Antibody Variants Against a Bacterial GIY-YIG Nuclease Family Protein

The surface this antibody Fv covers, on a bacterial GIY-YIG nuclease family protein, is a strand of aromatic and acidic residues together with nearby helices and loops. All structures and outcomes here are computed predictions, untested by experiment.

Target: MRRHRYFVYILSNKYDTTLYIGFTNDLRRRLTEHREKLSEFSSKYRLTKLVYFEEHQYVLNARQRERTLKHWNREWKDKLVSDVNPDWRDLSDQIPLD

Starting design: VH: QVQLQESGPGLVKPSETLSLTCTVSGFSPEIDFQHWVRQAPGKGLEWLGVIIQEDAFSYNTPFTSRLTISVDTSKNQFSLKLSSVTAADTAVYYCARRAKGEGMHWGQGTLVTVSS VL: EIVLTQSPDFQSVTPKEKVTITCRASQSVSSYTHWYQQKPDQSPKLLIKHTKKLQSGIPSRFSGSGSGTDFTLTINSLEAEDAATYYCQQQLYWRLTFGQGTKLEIK

The two are predicted to dock like this:
């Protein structure tokens, strides 16, 4: 059985001052890649906290969502995260296993 | 104030598809997340899934192969389809909305019985 | 999956007594636990959000406390109208879970 899962996600640094918006078909692997790159060079774990994600069925819709979110003002991004993750916790333990 | 009303057939035969609609009335300027929850007679509450936006969703793990939740924005309606039902799917089905990290606001619920 | 376990499952109580219902989560849910009251043939009604924030219109005899994995709903002076089933719910992210429920009856 084949599953096509697409994720639009937001990473933050420890202090929630910098946000990164991304798109992937494998969120667990993508997070590992972000962590590995940061631990090689700079302030470790700078953009490694997963503060938001949403799953899409169709790749084109996920791409459009990512583009839309990238164009949002910071206040709108903050509201989206805060509405579902008010403590801005790391959501790695919430990623679906399937 | 937003109001939620579930509707659909009260009786479904085993192996068929249960289909329900939630109609949302009223107005809210806030971002809302729409959920489905069910409750078997005499049992507890069981979360089924959420639609985050048009095609963004999350389903409770036991239902991922049988459950489809969708929205019709032109009619302001959410739909629930649960395929291959058995007697274990007999329950009161609720639609509910979550706004701003608040708890949920529930519809009145509709009983669906799965029986031969 | 985050499992919520309530205690007790059932309690028969005398009016005016204090009632305590506990909810234990299988992992930390921070402060994102809500409490609902459900009377027979009715939808659940939100009593307390975010562990301790009492909803408008809910009598002050209801209170909530806790953090992390252990949460408590307290009814300080039980009234006959409080006979109902009570549920805790975690709302840490998209995927929600409920406790199995605690049924209170009045003696």
């Amino acid at each position: 059985m084949r599953r096509h899962r697409y994720f639009v996600y937001i990473l933050s640094n420890k202090y929630d001052t910098t946000l990164y918006i991304g798109f992937t078909n494998d969120l667990r692997r993508r997070l590992t890649e972000h962590r590995e790159k940061l631990s090689e060079f700079s302030s470790k774990y700078r953009l490694t906290k997963l503060v938001y994600f949403e799953e899409h069925q169709y790749v084109l819709n996920a791409r459009q969502r990512e583009r839309t979110l990238k164009h949002w003002n910071r206040e709108w991004k903050d509201k989206l995260v805060s509405d579902v993750n008010p403590d801005w916790r790391d959501l790695s333990d919430q990623i679906p296993l399937d | 104030q937003v109001q939620l009303q579930e509707s659909g057939p009260g009786l479904v035969k085993p192996s068929e598809t249960l289909s329900l609609t939630c109609t949302v009335s009223g107005f809210s300027p806030e971002i809302d997340f729409q959920h489905w929850v069910r409750q078997a007679p005499g049992k507890g509450l069981e979360w089924l899934g959420v639609i985050i936006q048009e095609d963004a969703f999350s389903y409770n793990t036991p239902f991922t192969s049988r459950l489809t939740i969708s929205v019709d924005t032109s009619k302001n309606q959410f739909s629930l389809k649960l395929s291959s039902v058995t007697a274990a799917d007999t329950a009161v089905y609720y639609c509910a909305r979550r706004a701003k990290g608040e708890g949920m606001h529930w519809g009145q619920g509709t009983l669906v019985t799965v029986s031969s | 999956e985050i499992v919520l376990t309530q205690s007790p499952d059932f309690q028969s109580v005398t009016p005016k007594e204090k009632v305590t219902i506990t909810c234990r989560a299988s992992q930390s849910v921070s402060s994102y636990t809500h409490w609902y009251q459900q009377k027979p043939d009715q939808s659940p009604k939100l009593l307390i959000k975010h562990t301790k924030k009492l909803q408008s219109g809910i009598p002050s005899r209801f209170s909530g406390s806790g953090s992390g994995t252990d949460f408590t709903l307290t009814i300080n002076s039980l009234e006959a109208e409080d006979a109902a089933t009570y549920y805790c719910q975690q709302q840490l992210y998209w995927r929600l879970t409920f406790g199995q429920g605690t049924k209170l009856e009045i003696k």

Binder residues are marked HC (heavy chain) or LC (light chain), and unmarked residues are the target's. Numbering runs sequentially along each chain.

1. Q: HC Q53, in CDR-H2, rests against H56 and R65. Would HC Q53→R hurt the starting design's grip? A: No, it is predicted to improve it, and this variant becomes the running best. Arginine keeps both contacts, and HC K100 now meets D83. Having two arginines close together should be unfavorable, so the local contacts do not explain the gain.

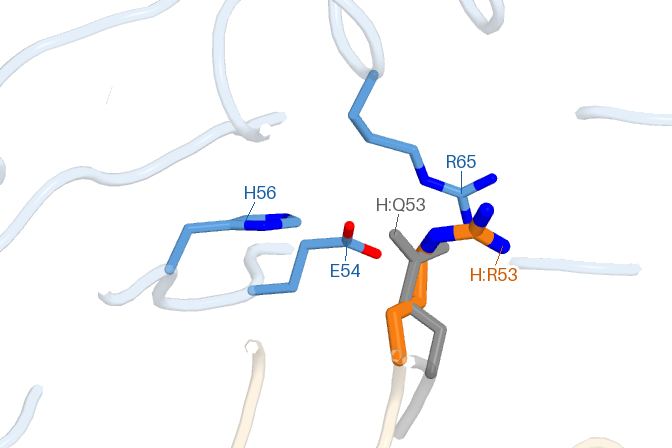
HC Q53→R beside E54, H56 and R65, with the old side chain gray, the new one orange and target residues blue. The close-ups each come from a single predicted structure, whose polar contacts are dashed; the description keeps to bonds found in a majority of the models.

2. Q: HC F57, in CDR-H2, only grazes E55 and Q57. Can HC F57→Q out-bind the running best? A: Yes, in the model it can, and the edit is kept. Glutamine hydrogen-bonds to the E55 backbone, including through its own main chain. HC R53 leaves R65, which forms a salt bridge with HC E54, and HC F33 reaches V84, although HC D55 loses its hydrogen bond to H56. Better backbone and charge pairing probably account for the gain.

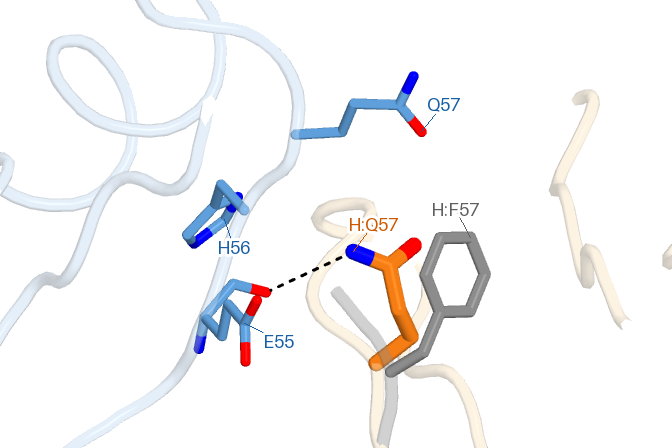
HC F57→Q beside E55, H56 and Q57.

3. Q: LC Y93, in CDR-L3, hydrogen-bonds to the F53 backbone and nestles among F53, V84, L91 and Q94. Is the LC Y93→H variant a weaker or stronger partner? A: Far weaker, the prediction suggests, so tyrosine stays. No reliable binding arrangement emerges. Histidine is probably too short and polar to fill this largely hydrophobic site and reach the backbone.

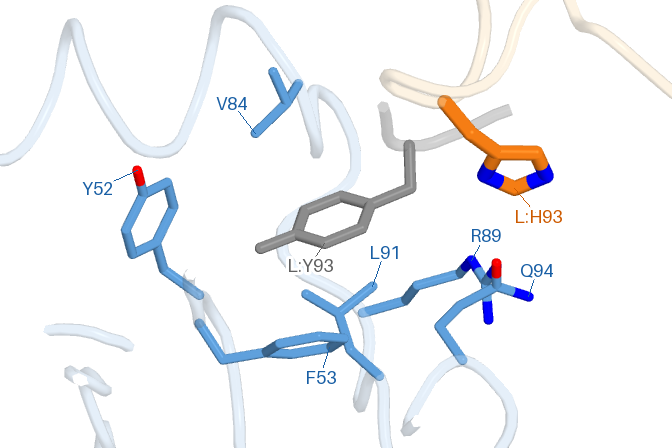
LC Y93→H overlaid on the earlier pose, near F53, V84, L91 and Q94.

4. Q: HC F33 in CDR-H1 touches V84, while in CDR-H3, HC R98 forms a salt bridge with D83 and HC K100 leans on it. Would HC F33→Y + HC R98→I + HC K100→R hurt the grip? A: Yes, predicted binding weakens greatly, and the edits are dropped. Tyrosine still touches V84, isoleucine makes no lasting contact, and the new arginine pairs with D83 but lies near the positive K79. The binder shifts, breaking the bridge from HC E54 to R65. No one edit can be blamed.

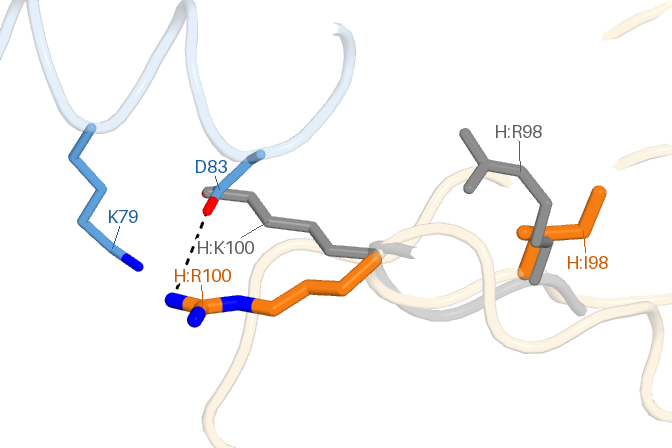
HC R98→I + HC K100→R near K79 and D83, with the old binder overlaid on the new pose.

5. Q: HC R53 now has no stable contact with the target. Can the reversal HC R53→Q out-bind the running best? A: No, it is predicted to fall far short, so arginine stays. The binder moves: glutamine meets W76, HC I31 meets W76 and K79, and HC E54 loses R65. As in round 1, arginine beats glutamine, perhaps through an indirect effect on how the loop sits.

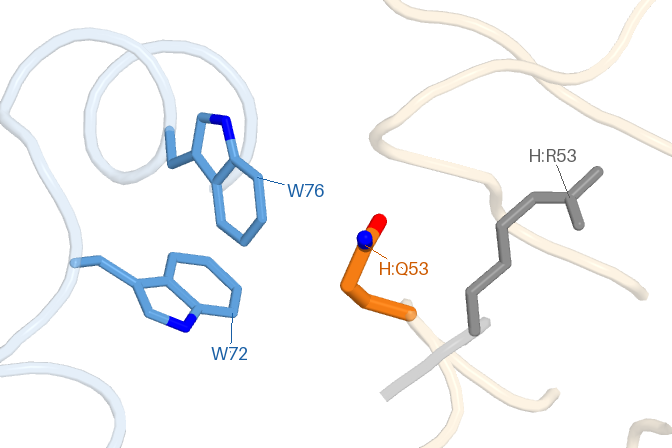
HC R53→Q near W72 and W76, with the old binder overlaid on the new pose.

6. Q: LC S30, in CDR-L1, lightly brushes P86 and D87. Is the LC S30→H variant a weaker or stronger partner? A: Much weaker, as modelled, and it is set aside. Histidine only skims R89, and the binder resettles with HC R53 beside R65 in place of HC E54. The larger ring may fit poorly against this target loop, tilting the binder from a salt bridge toward a repulsion.

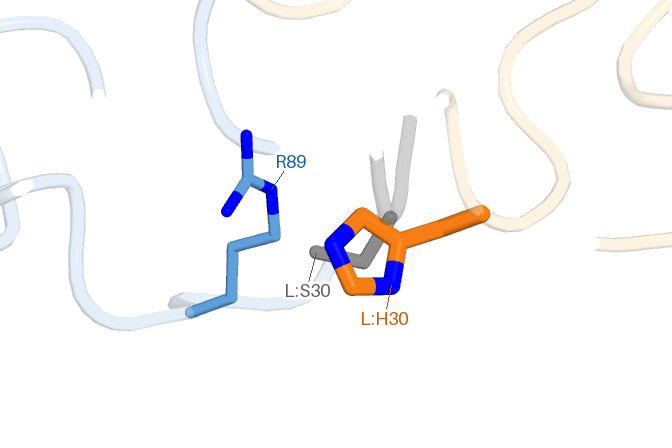
LC S30→H near R89, with the old binder overlaid on the new pose.

7. Q: HC I52 in CDR-H2 grazes E54 and R65, HC Q57 bonds to the E55 backbone, and LC L92 in CDR-L3 rests on Q94. Would HC I52→K + HC Q57→F + LC L92→D hurt the grip? A: No, computed binding improves, and all three edits enter the running best. Phenylalanine keeps the main-chain bond while lying against E55, H56 and Q57, and aspartate hydrogen-bonds to Q94. These gains may outweigh placing lysine near the positive R65, though the effects cannot be separated. Phenylalanine was scarcely engaged before round 2, so its value seems to depend on its surroundings.

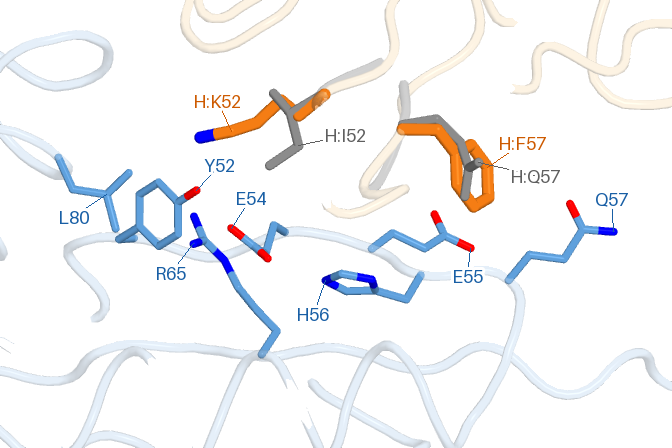
HC I52→K + HC Q57→F near E54, E55, H56, Q57 and R65.

8. Q: LC D92 hydrogen-bonds to Q94. Can LC D92→R out-bind the running best? A: No, it falls far short in the prediction, and aspartate remains. The binder cannot be placed with confidence. Leucine and aspartate both allowed a defined complex, so a long, positive side chain may be the trouble, possibly because R89 is nearby.

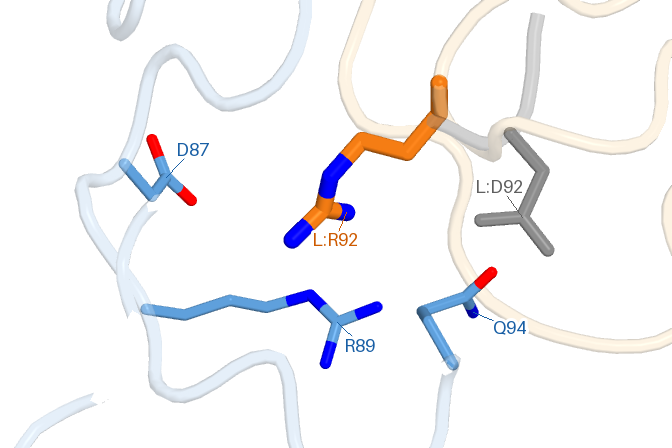
LC D92→R overlaid on the earlier pose, near D87, R89 and Q94.

9. Q: HC F57 pairs its backbone with E55 and covers E55, H56 and Q57. Is the HC F57→T variant a weaker or stronger partner? A: Far weaker, by computation, so phenylalanine stays. No dependable complex forms. Short, branched threonine may lack the reach along the strand that both phenylalanine and glutamine offer.

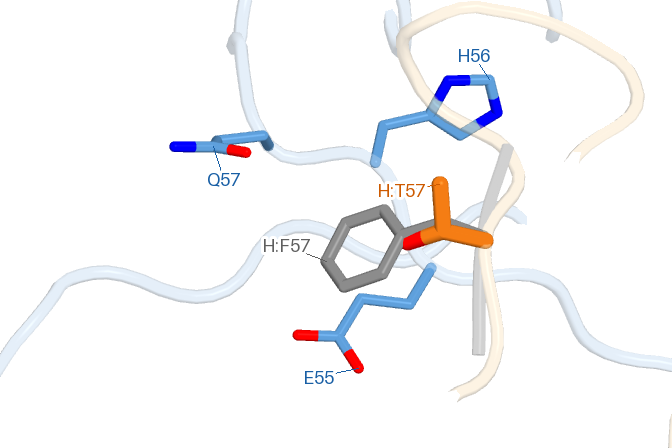
HC F57→T overlaid on the earlier pose, near E55, H56 and Q57.

10. Q: HC E54 in CDR-H2 bridges to R65 and bonds through its backbone to H56, HC F57 lies along E55 to Q57, and HC K100 touches D83. Would HC E54→R + HC F57→W + HC K100→H hurt the grip? A: Yes, binding is expected to weaken sharply, and none is kept. The binder's position becomes uncertain. Reversing the charge facing R65 is a plausible cause, but the other edits may contribute.

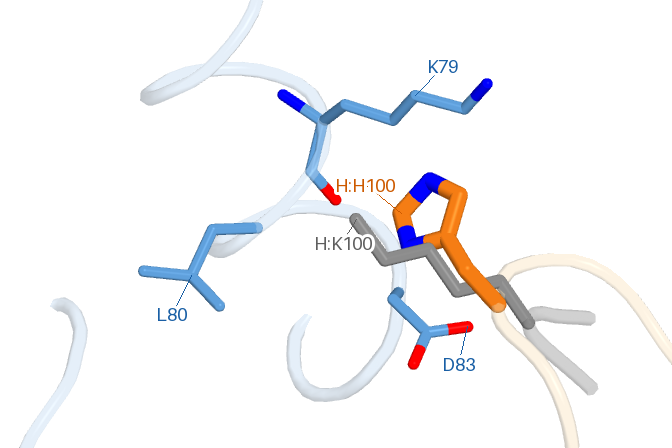
HC K100→H near K79, L80 and D83.

11. Q: HC F57 lines the strand, LC S30 now touches and hydrogen-bonds to D87, and LC Y93 sits among F53, V84, L91 and Q94. Can HC F57→N + LC S30→W + LC Y93→T out-bind the running best? A: No, its modelled binding falls far short, and the running best stands. There is no trustworthy arrangement to inspect. Losing two aromatic rings and crowding the D87 loop could each do harm.

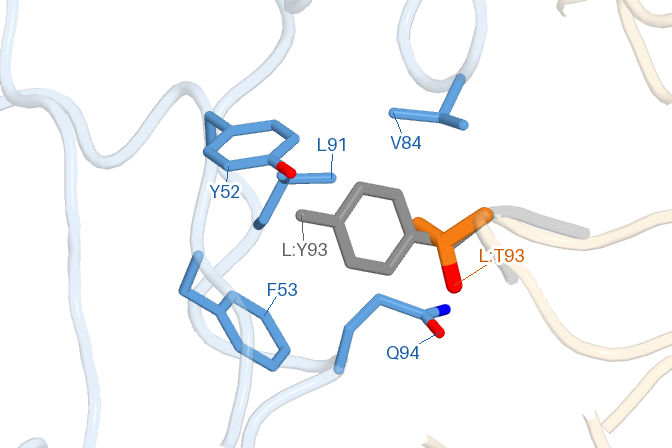
LC Y93→T overlaid on the earlier pose, near F53, V84, L91 and Q94.

12. Q: LC W94, in CDR-L3, presses against E54 and V84. Is the LC W94→V variant a weaker or stronger partner? A: Much weaker, it appears from the model, so tryptophan stays. The variant finds no convincing position. Valine is hydrophobic but probably too small to span both residues.

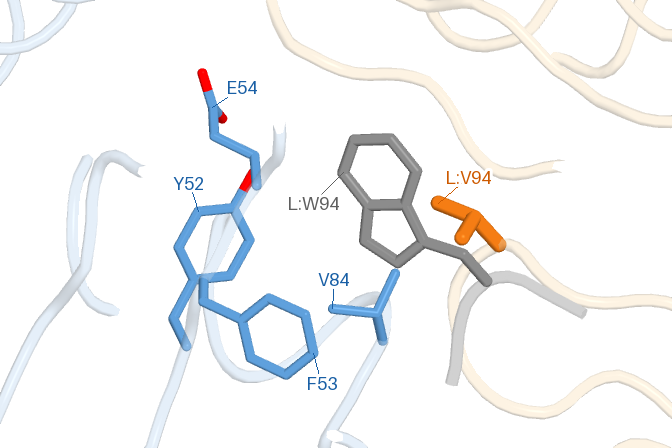
LC W94→V overlaid on the earlier pose, near Y52, F53, E54 and V84.

13. Q: With LC W94 still on E54 and V84, would LC W94→L hurt the grip? A: Yes, predicted binding drops steeply, and the edit is discarded. Leucine holds V84 but misses E54, while HC A56 loses H56 and LC Y93 picks up N85. Touching V84 alone seems a poor substitute for the broad ring's coverage.

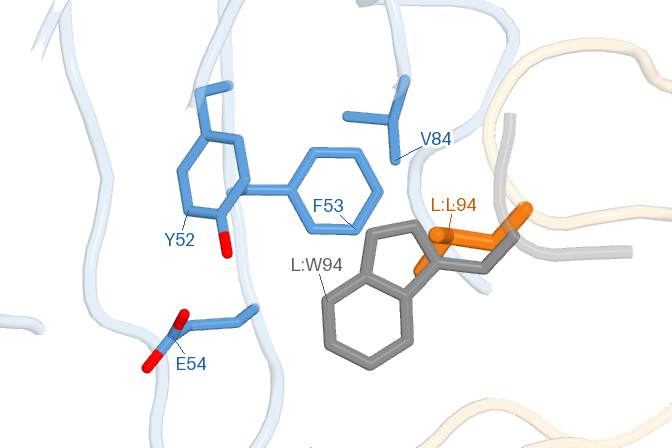
LC W94→L beside Y52, F53, E54 and V84.

14. Q: Can LC W94→S, replacing the same ring on E54 and V84, out-bind the running best? A: No, it is computed to fall far short, and tryptophan again remains. No binding mode is clearly defined. Serine offers neither bulk nor hydrophobic surface, consistent with a need for a large side chain here.

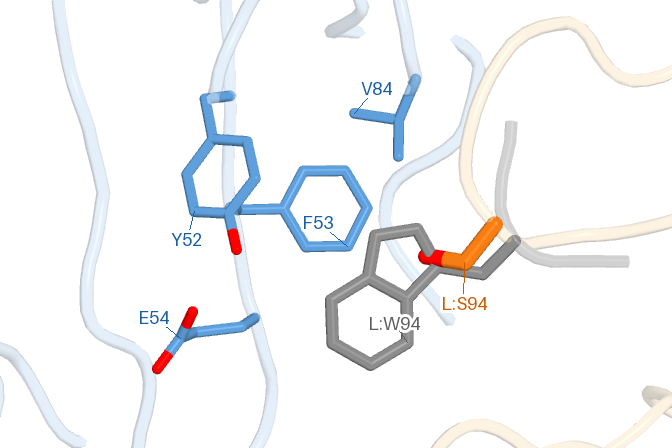
LC W94→S overlaid on the earlier pose, near Y52, F53, E54 and V84.

15. Q: HC D32 in CDR-H1 lies near the similarly charged D83, HC A56 in CDR-H2 fits against E54 and H56, and HC F57 covers E55 to Q57. Is the HC D32→I + HC A56→M + HC F57→Y variant a weaker or stronger partner? A: Far weaker, the model indicates, and all three are dropped. Its placement is unreliable. Methionine may overfill alanine's space, outweighing any relief of charge repulsion, but no edit is tested alone.

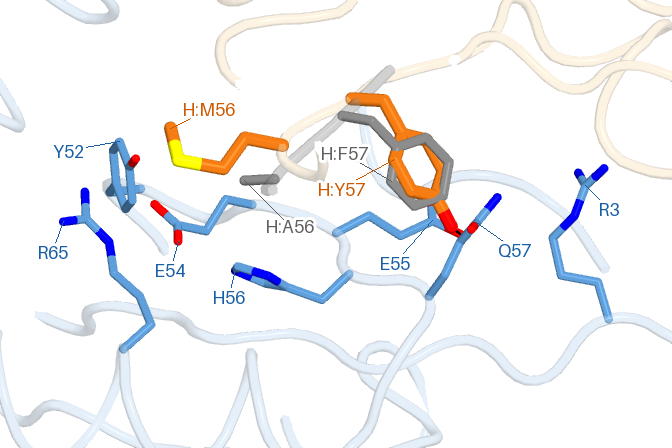
HC A56→M + HC F57→Y near E54, E55, H56 and Q57.

16. Q: LC Y93 still bonds to the F53 backbone and contacts F53, V84, L91 and Q94. Would LC Y93→V hurt the grip? A: Yes, expected binding weakens severely, so tyrosine is retained. No credible complex results. Together with round 3, this suggests that neither a smaller ring nor a small hydrophobic group replaces tyrosine's length and hydroxyl.

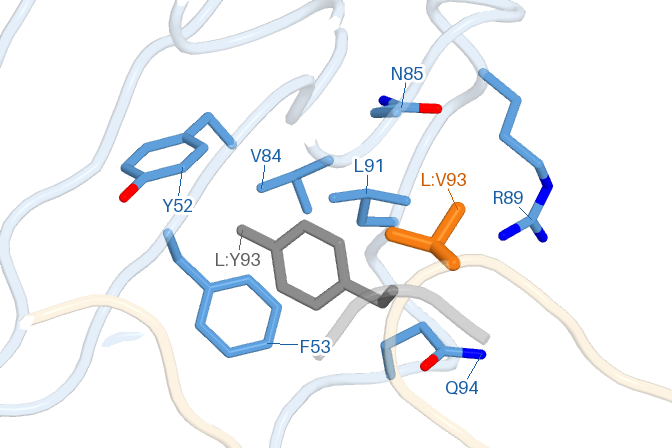
LC Y93→V overlaid on the earlier pose, near F53, V84, L91 and Q94.

The overall best is the round 7 design, predicted to be a far better binder than the start, from which it differs by HC I52→K + HC Q53→R + LC L92→D.

Final design: VH: QVQLQESGPGLVKPSETLSLTCTVSGFSPEIDFQHWVRQAPGKGLEWLGVIKREDAFSYNTPFTSRLTISVDTSKNQFSLKLSSVTAADTAVYYCARRAKGEGMHWGQGTLVTVSS VL: EIVLTQSPDFQSVTPKEKVTITCRASQSVSSYTHWYQQKPDQSPKLLIKHTKKLQSGIPSRFSGSGSGTDFTLTINSLEAEDAATYYCQQQDYWRLTFGQGTKLEIK

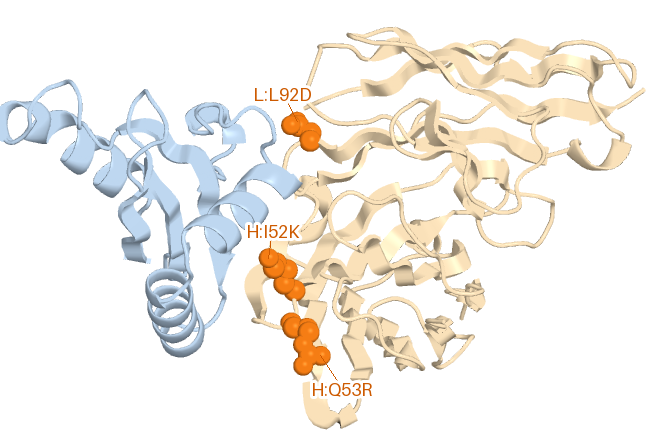
The final complex, with the target pale blue, the binder pale orange and side chains that differ from the start as orange spheres.

The predictions favor large aromatics in CDR-L3: LC Y93 at the F53, V84 and L91 patch, and LC W94 across E54 and V84. In CDR-H2, they favor a main-chain bond from HC position 57 to E55, made by glutamine or, in the best design, phenylalanine. They also prefer arginine to glutamine at HC position 53, for reasons the contacts leave unclear.

Around this core, the best design keeps HC A56 small and supplies polar partners: HC E54 for R65, HC D55 for N61, HC R98 for D83, LC S30 for D87 and LC D92 for Q94. The predictions argue against shrinking LC Y93 or LC W94, and against threonine at HC position 57, arginine at LC position 92 or bulk at LC position 30. Replacing the salt-bridging HC E54 or HC R98 also looks risky, though that evidence comes only from combined edits.